Q: What surface of the target does this binder cover?

A: The target is CMRF35-like molecule 8 from Laurasiatheria. The binder, a nanobody, covers strands bearing tyrosines and a methionine, plus a neighbouring loop with a tryptophan and two aspartates. All structures and binding effects here are computed, not measured.

Q: These are the sequences, numbered sequentially rather than by an antibody scheme.

Target: MTQQDRASWLPSALALLLLWAPGSWSLSGPRTVTGTVGGSLSVQCQYEEEFTGHVKYWYSDLHKKIVETTKSKREVRRGRVSIRDDPANLTFTVTLDSLTEEDDGTYMCGIDKWGPDPTFQVKVSVFP

Starting binder, our first reference: QVQLQESGGGLVQAGGSLRLSCAASGRTDSILKMGWFRQAPGKEREFVAAVRMSGGSTYNADSVKGRFTISRDNAKNTVSLQMNSLKPEDTAVYYCAAFALNFERGSNKYYWGQGTQVTVSS

The two are predicted to dock like this:
């Protein structure tokens, strides 16, 4: 599947709908997760079937892009953070190891597509 | 939060070329994608091209594929649209757009420029 499969119909009517869509119900997950310094935590985000072939990502308000899948790799690690896409269950999971207080913050799991991305905000709290 | 400034529009003969530019300012660190939409008289605004600020993947509408090329300059948060082989049906107001994540309450946002006129004479 190419990035263009759906684009042939989107430049007219569907592009406007994508620009105007209120919030996204096509991606969900936990509103908050907690962990302790030195421990690990995981965040599972669930998506709709139409996104099985799309790039999934995990972004931070403070640190910007942290990790994303690629079109050829369903599992990617960057430092202490990994992301794994599981299309069979329509989920992707972000795991953060060796937590520090700097990991406390606001994050988003999201799905890259042209037009507005489906996203879901997750508050990560880290206790000493 | 984000302001977009377009430049480069104008009048050109069919078969000619133009290059549009758009500079983003303000809270640019939340911008995921930038791109171009256009609106011809009496028609709805339509997607033209976009580029992802991380990684550089591009998206083009079928109507401009092979003729228009979007590119970015990460150092200046600027995107450009090279428009070649222009046709009269490309005549429109071209709007720069930026898609940004919103970590506060509310929905993620598109920001829009004021638009720049492109006119292609036959």
């Amino acid at each position: 599947m190419t990035q263009q499969d759906r684009a042939s119909w989107l430049p007219s009517a569907l592009a406007l709908l994508l620009l105007w869509a209120p919030g996204s119900w096509s991606l969900s997950g936990p509103r908050t997760v907690t962990g302790t310094v030195g421990g690990s935590l995981s965040v599972q985000c669930q998506y709709e079937e139409e996104f099985t072939g799309h790039v999934k990502y995990w972004y931070s308000d403070l640190h910007k892009k942290i990790v994303e899948t690629t079109k050829s790799k369903r599992e990617v690690r960057r430092g202490r953070v990994s992301i794994r896409d599981d299309p069979a269950n329509l989920t992707f999971t972000v795991t953060l190891d060796s937590l520090t207080e700097e990991d406390d913050g606001t994050y988003m799991c999201g799905i890259d597509k042209w037009g507005p991305d489906p996203t879901f905000q997750v508050k990560v709290s880290v206790f000493p | 939060q984000v302001q977009l400034q377009e430049s480069g529009g104008g009048l050109v003969q069919a078969g000619g070329s133009l290059r549009l530019s758009c500079a983003a300012s303000g809270r640019t660190d939340s911008i995921l994608k930038m791109g171009w939409f256009r609106q011809a008289p009496g028609k709805e605004r339509e997607f033209v091209a976009a580029v992802r600020m991380s990684g550089g993947s591009t998206y083009n509408a079928d109507s401009v594929k092979g003729r228009f090329t979007i590119s970015r300059d990460n150092a200046k948060n600027t995107v450009s649209l090279q428009m070649n082989s222009l046709k009269p049906e490309d005549t429109a107001v071209y709007y720069c757009a930026a898609f940004a994540l919103n970590f506060e309450r509310g929905s993620n946002k598109y920001y829009w420029g004021q638009g720049t006129q492109v006119t292609v004479s036959s």

The first variant has lysine in place of Arg52, glutamate in place of Phe99 and leucine in place of Lys109. What does that do to binding?

A: Arg52, in CDR2, forms salt bridges with target Glu68 and Asp112. In CDR3, Phe99 rests on target Pro116 and Asp117, while Lys109 has no lasting contact. Predicted binding becomes much stronger, making this the reference. Lys52 keeps the Asp112 bridge and lies against target Trp114. Glu99 hydrogen-bonds to Asp117's backbone despite their like charges, and Leu109 stays free. The binder shifts, and its Arg27 pairs with target Asp61. No single substitution can take the credit.

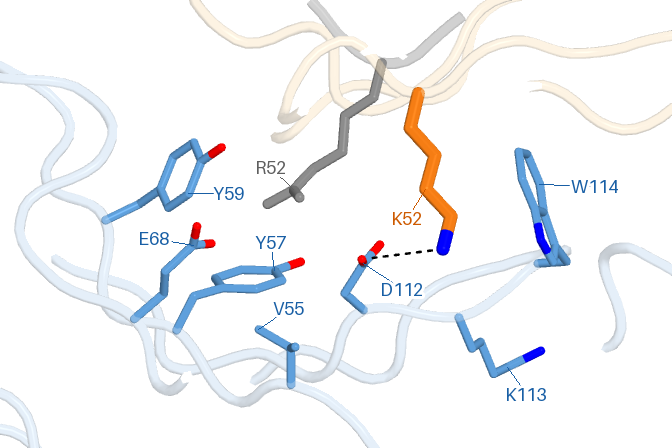
Lysine (new, orange) replaces Arg52 (old, gray) near target Glu68, Asp112 and Trp114 (blue). Each close-up shows one of several predicted models, with close polar atoms joined by dashes; the text counts only contacts that most of the models share.

Q: Is a variant with leucine in place of Lys52 a stronger binder?

A: Lys52 touches target Asp112 and Trp114. The prediction is far weaker, with no reliable docking. Leucine cannot form a salt bridge, so the positive charge probably matters.

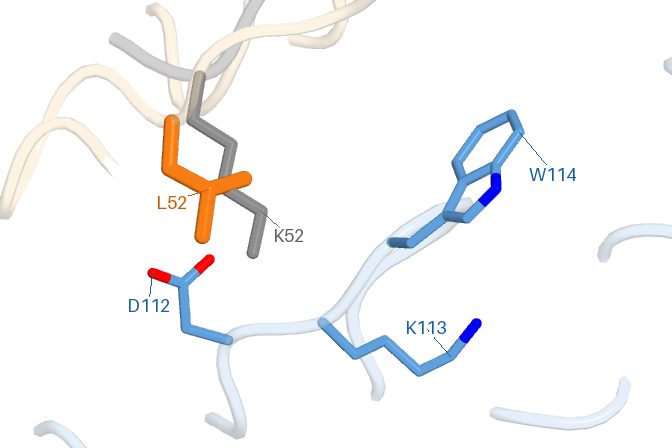
Leucine replaces Lys52 near target Asp112 and Trp114.

Q: Is tyrosine in place of Lys52, with methionine in place of Ser54, an upgrade?

A: Lys52 pairs with target Asp112, and Ser54 hydrogen-bonds to target Lys65. It is a large predicted downgrade, without a convincing complex. Losing the charge may again be responsible, though the methionine could contribute.

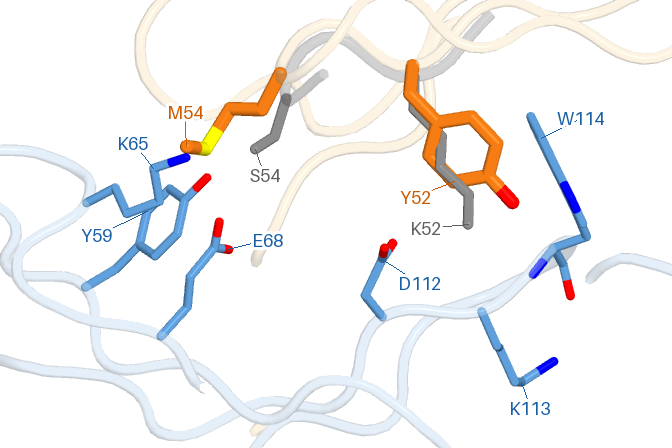
Tyrosine at 52 and methionine at 54, overlaid on the earlier pose, near target Lys65, Asp112 and Trp114.

Q: If built, would a variant with phenylalanine in place of Gly106 beat the reference?

A: This CDR3 glycine grazes target Met108 and Gln121. The variant would probably fall short. The ring finds no stable partner, the binder moves, and its Lys33 and Ala50 lose target Trp114. The loop may accommodate bulk poorly here.

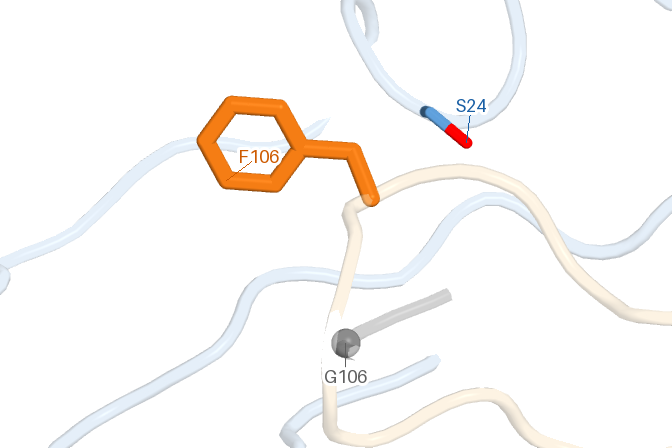
Phenylalanine replaces Gly106 near target Ser24, with the old binder overlaid on the new pose.

Q: Is binding worse with methionine in place of Ser54, isoleucine in place of Leu101 and phenylalanine in place of Tyr110?

A: Ser54 bonds to target Lys65, Leu101 nestles against target Tyr59, Met108 and Thr119, and Tyr110 meets target Pro116. Yes, predicted binding is much worse, and no dependable pose emerges. A lost serine hydrogen bond or isoleucine's different branching could be responsible, but the effects cannot be separated.

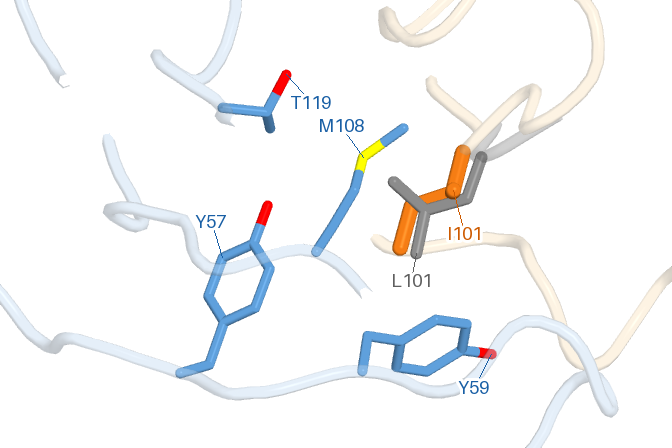
Isoleucine replaces Leu101 near target Tyr59, Met108 and Thr119.

Q: What follows from methionine in place of the binder's Tyr59?

A: This CDR2 tyrosine leans on target Trp114. Modelled binding becomes stronger, and the variant becomes the reference. Methionine touches the same tryptophan, and its flexible chain may fit the ring better. The tyrosine's hydrogen bond to target Asp112 is already gone after the first variant, so there is presumably little to lose.

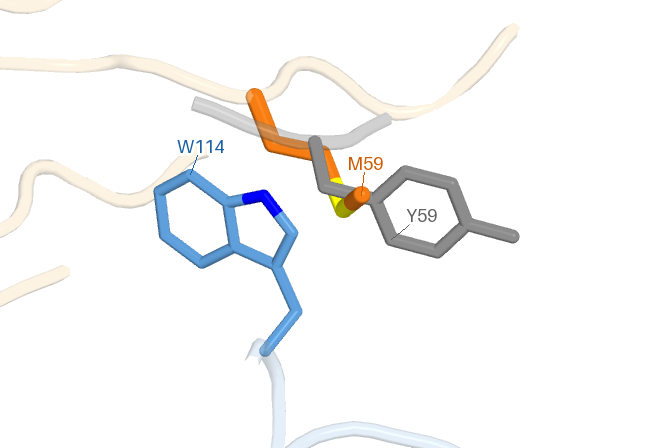
Methionine replaces binder Tyr59 beside target Trp114.

Q: Do aspartate in place of Asn102 and serine in place of Arg105 give a stronger binder?

A: In CDR3, Asn102 brushes target Met108 and Arg105 has no regular partner. No, the prediction is far weaker. The new residues make no additional contacts. Binder Phe37 gains target Leu16, but Leu101 loses target Met108, suggesting disturbed loop packing.

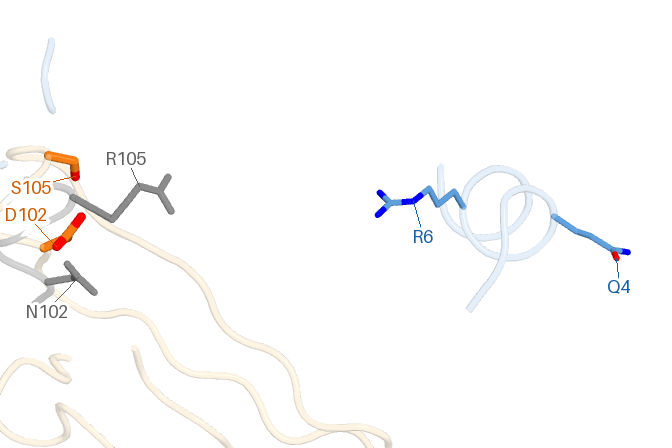
Aspartate at 102 and serine at 105, shown with target Gln4 and Arg6.

Q: Is aspartate in place of Asn102 an upgrade by itself?

A: Asn102 only skims target Met108. It is a predicted downgrade, though smaller than the pair's. Aspartate skims the same residue and the pose shifts. Extra negative charge may be unwelcome near this acidic surface, and the comparison suggests that losing Arg105 adds a further cost.

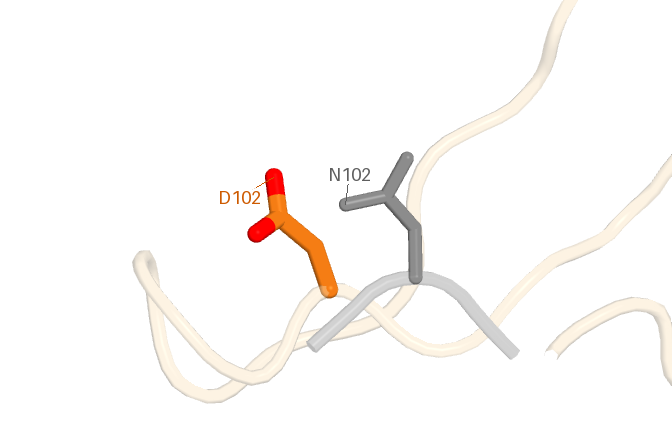
Aspartate replaces Asn102, with no target residue close enough to draw.

Q: Would arginine in place of Lys52, phenylalanine in place of Glu99 and tyrosine in place of Leu109 beat the reference?

A: Lys52 holds target Asp112 and Trp114, Glu99 meets target Pro116 and Asp117, and Leu109 is free. The variant is expected to fall far short. Arginine keeps lysine's contacts, phenylalanine loses the backbone hydrogen bond, and tyrosine finds no partner. The binder shifts, its Leu32 leaving target Asp117 and its Ser54 losing a bond to target Glu68. Positions 52 and 99 both revert here, so one or both may explain the first variant's gain.

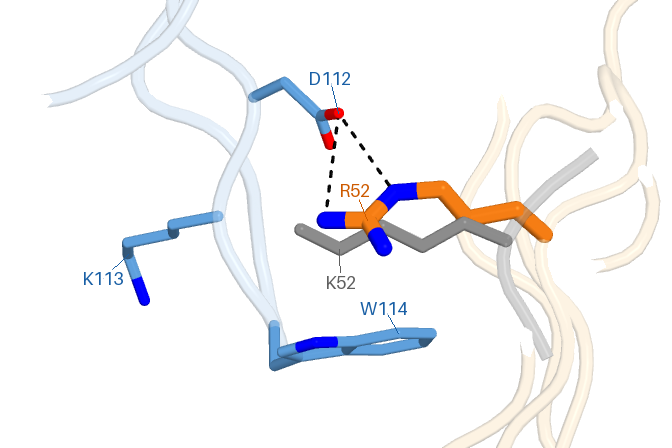
Arginine replaces Lys52 beside target Asp112 and Trp114.

Q: Is binding worse with phenylalanine in place of Leu32, valine in place of Phe103 and alanine in place of Gly106?

A: Leu32, in CDR1, touches target Tyr59 and Asp117. Phe103 lies across target Tyr59 to Asp61 and Thr106 to Met108, while Gly106 is peripheral. Predicted binding is much worse, with no trustworthy placement. Valine probably cannot fill the ring's space, though the other substitutions may also hurt.

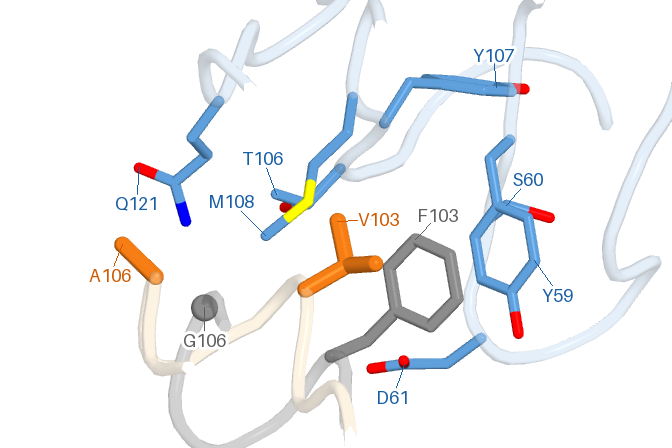
Valine at 103 and alanine at 106, near target Tyr59, Met108 and Gln121.

Q: What is the effect of serine in place of Arg105 and arginine in place of Ser107?

A: Arg105 has no persistent contact, and Ser107 lightly touches target Met108 and Thr119. Computed binding becomes weaker. The pose shifts, Ser105 grazes target Gln121, and Arg107 finds no steady partner. These contacts explain little, but losing Arg105 again accompanies a decline.

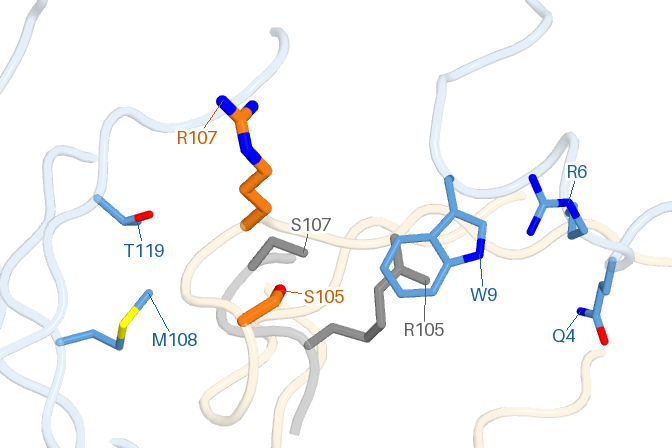
Serine at 105 and arginine at 107, shown with target Arg6, Met108 and Thr119.

Q: Does serine in place of Gly55, with arginine in place of Ser107, make a stronger binder?

A: Gly55, in CDR2, makes no lasting contact, and Ser107 brushes target Met108 and Thr119. Yes, it is predicted to be stronger and becomes the reference. The pose shifts, but Ser55 stays free and Arg107 only brushes the same residues. The contacts do not explain the gain, and neither substitution is isolated.

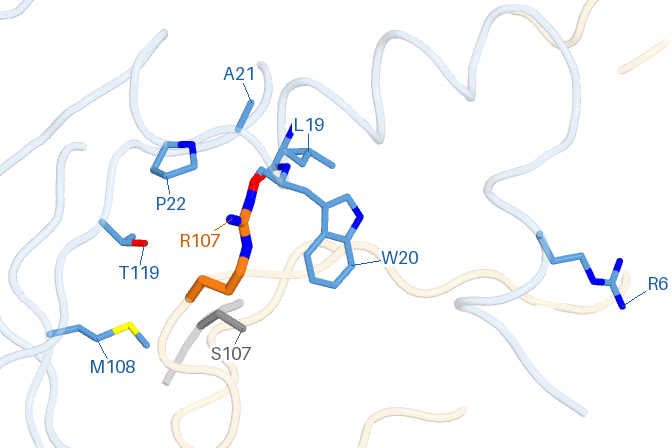
Arginine replaces Ser107, shown with target Trp20, Met108 and Thr119.

Q: Is arginine in place of Lys52, with tryptophan in place of Leu101, an upgrade?

A: Lys52 meets target Asp112 and Trp114, and Leu101 meets target Tyr59 and Met108. It is a large predicted downgrade, and the docking is uncertain. Tryptophan may be too big, though arginine at 52 also appears in an earlier weak variant.

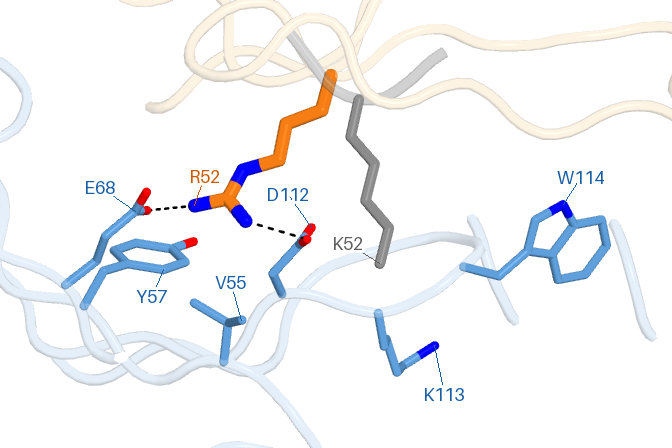
Arginine replaces Lys52 near target Glu68, Asp112 and Trp114.

Q: Would phenylalanine in place of Ser57, tryptophan in place of Leu109 and leucine in place of Tyr111 beat the reference?

A: Ser57 grazes target Trp114, Leu109 is free, and Tyr111 grazes target Gln4. The variant is expected to fall well short. Phe57 presses against Trp114, the other two have no stable contacts, and the binder moves. The added contact does not ensure a better fit, and the cause is unclear.

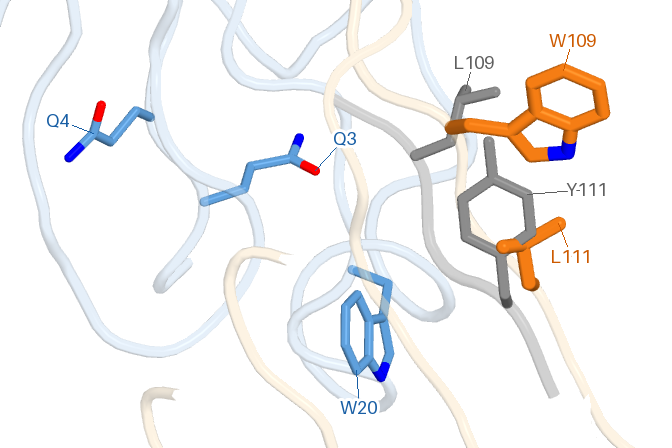
Tryptophan at 109 and leucine at 111, shown with target Gln3, Gln4 and Trp20.

Q: Is binding worse with tyrosine in place of Phe103?

A: Phe103 fits among target Tyr59 to Asp61 and Thr106 to Met108, its backbone bonding to target Gln121. Yes, predicted binding is far worse, with no credible pose. Only a hydroxyl is added, suggesting a snug site without room or a partner for it.

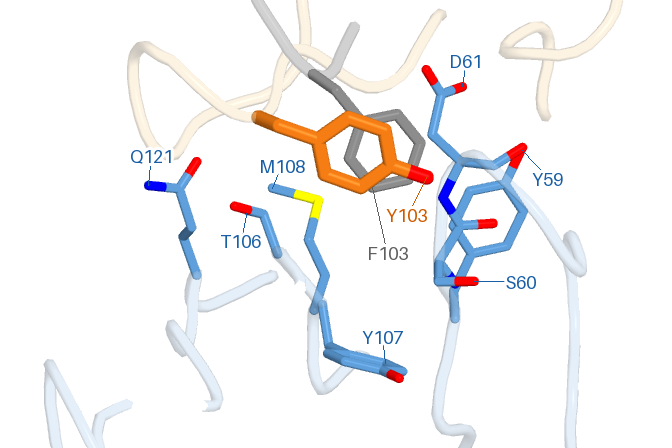
Tyrosine replaces Phe103 among target Tyr59, Asp61, Thr106 and Met108.

Q: What happens with threonine in place of Ser57 and tyrosine in place of Leu101?

A: Ser57 skims target Trp114, and Leu101 sits against target Tyr59 and Met108. Modelled binding becomes much weaker, without a settled complex. Every replacement of Leu101 accompanies this result, suggesting its shape matters, although none is made alone.

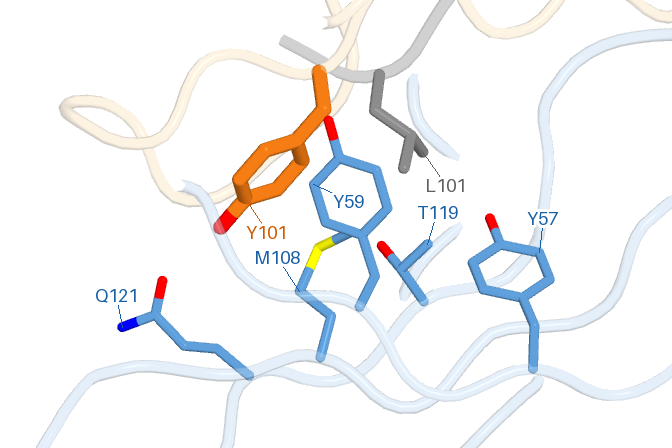
Tyrosine replaces Leu101 near target Tyr59 and Met108.

Q: Which design is best overall?

A: The one carrying Lys52, Ser55, Met59, Glu99, Arg107 and Leu109. It is predicted to bind far better than the start, with a confidently modelled interface.

Its sequence: QVQLQESGGGLVQAGGSLRLSCAASGRTDSILKMGWFRQAPGKEREFVAAVKMSSGSTMNADSVKGRFTISRDNAKNTVSLQMNSLKPEDTAVYYCAAEALNFERGRNLYYWGQGTQVTVSS

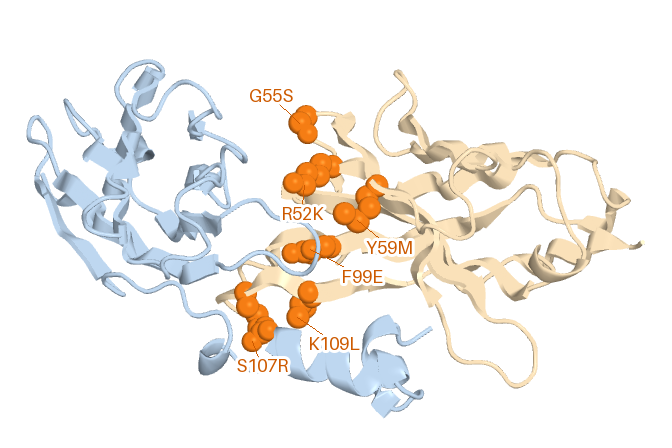
The final complex, with target pale blue, binder pale orange and changed side chains as orange spheres.

Q: What does this target want from a binder?

A: The predictions favor hydrophobic side chains of the right shape on the strands: binder Phe103 and Leu101 against target Tyr59 and Met108, with Leu32 alongside. They favor positive charges facing the aspartates: binder Lys52 with target Asp112, Lys33 with Asp117 and Arg27 with Asp61. Methionine at binder position 59 suits target Trp114. Polar contacts complete the interface, with binder Ser54 bonding to target Lys65, and Glu99 and Asn108 to the backbone of target Asp117.

Single substitutions argue against leucine at binder position 52, aspartate at 102, tyrosine at 103 and phenylalanine at 106. Less directly, the predictions also discourage replacing Leu101 or Arg105, or returning to arginine at 52.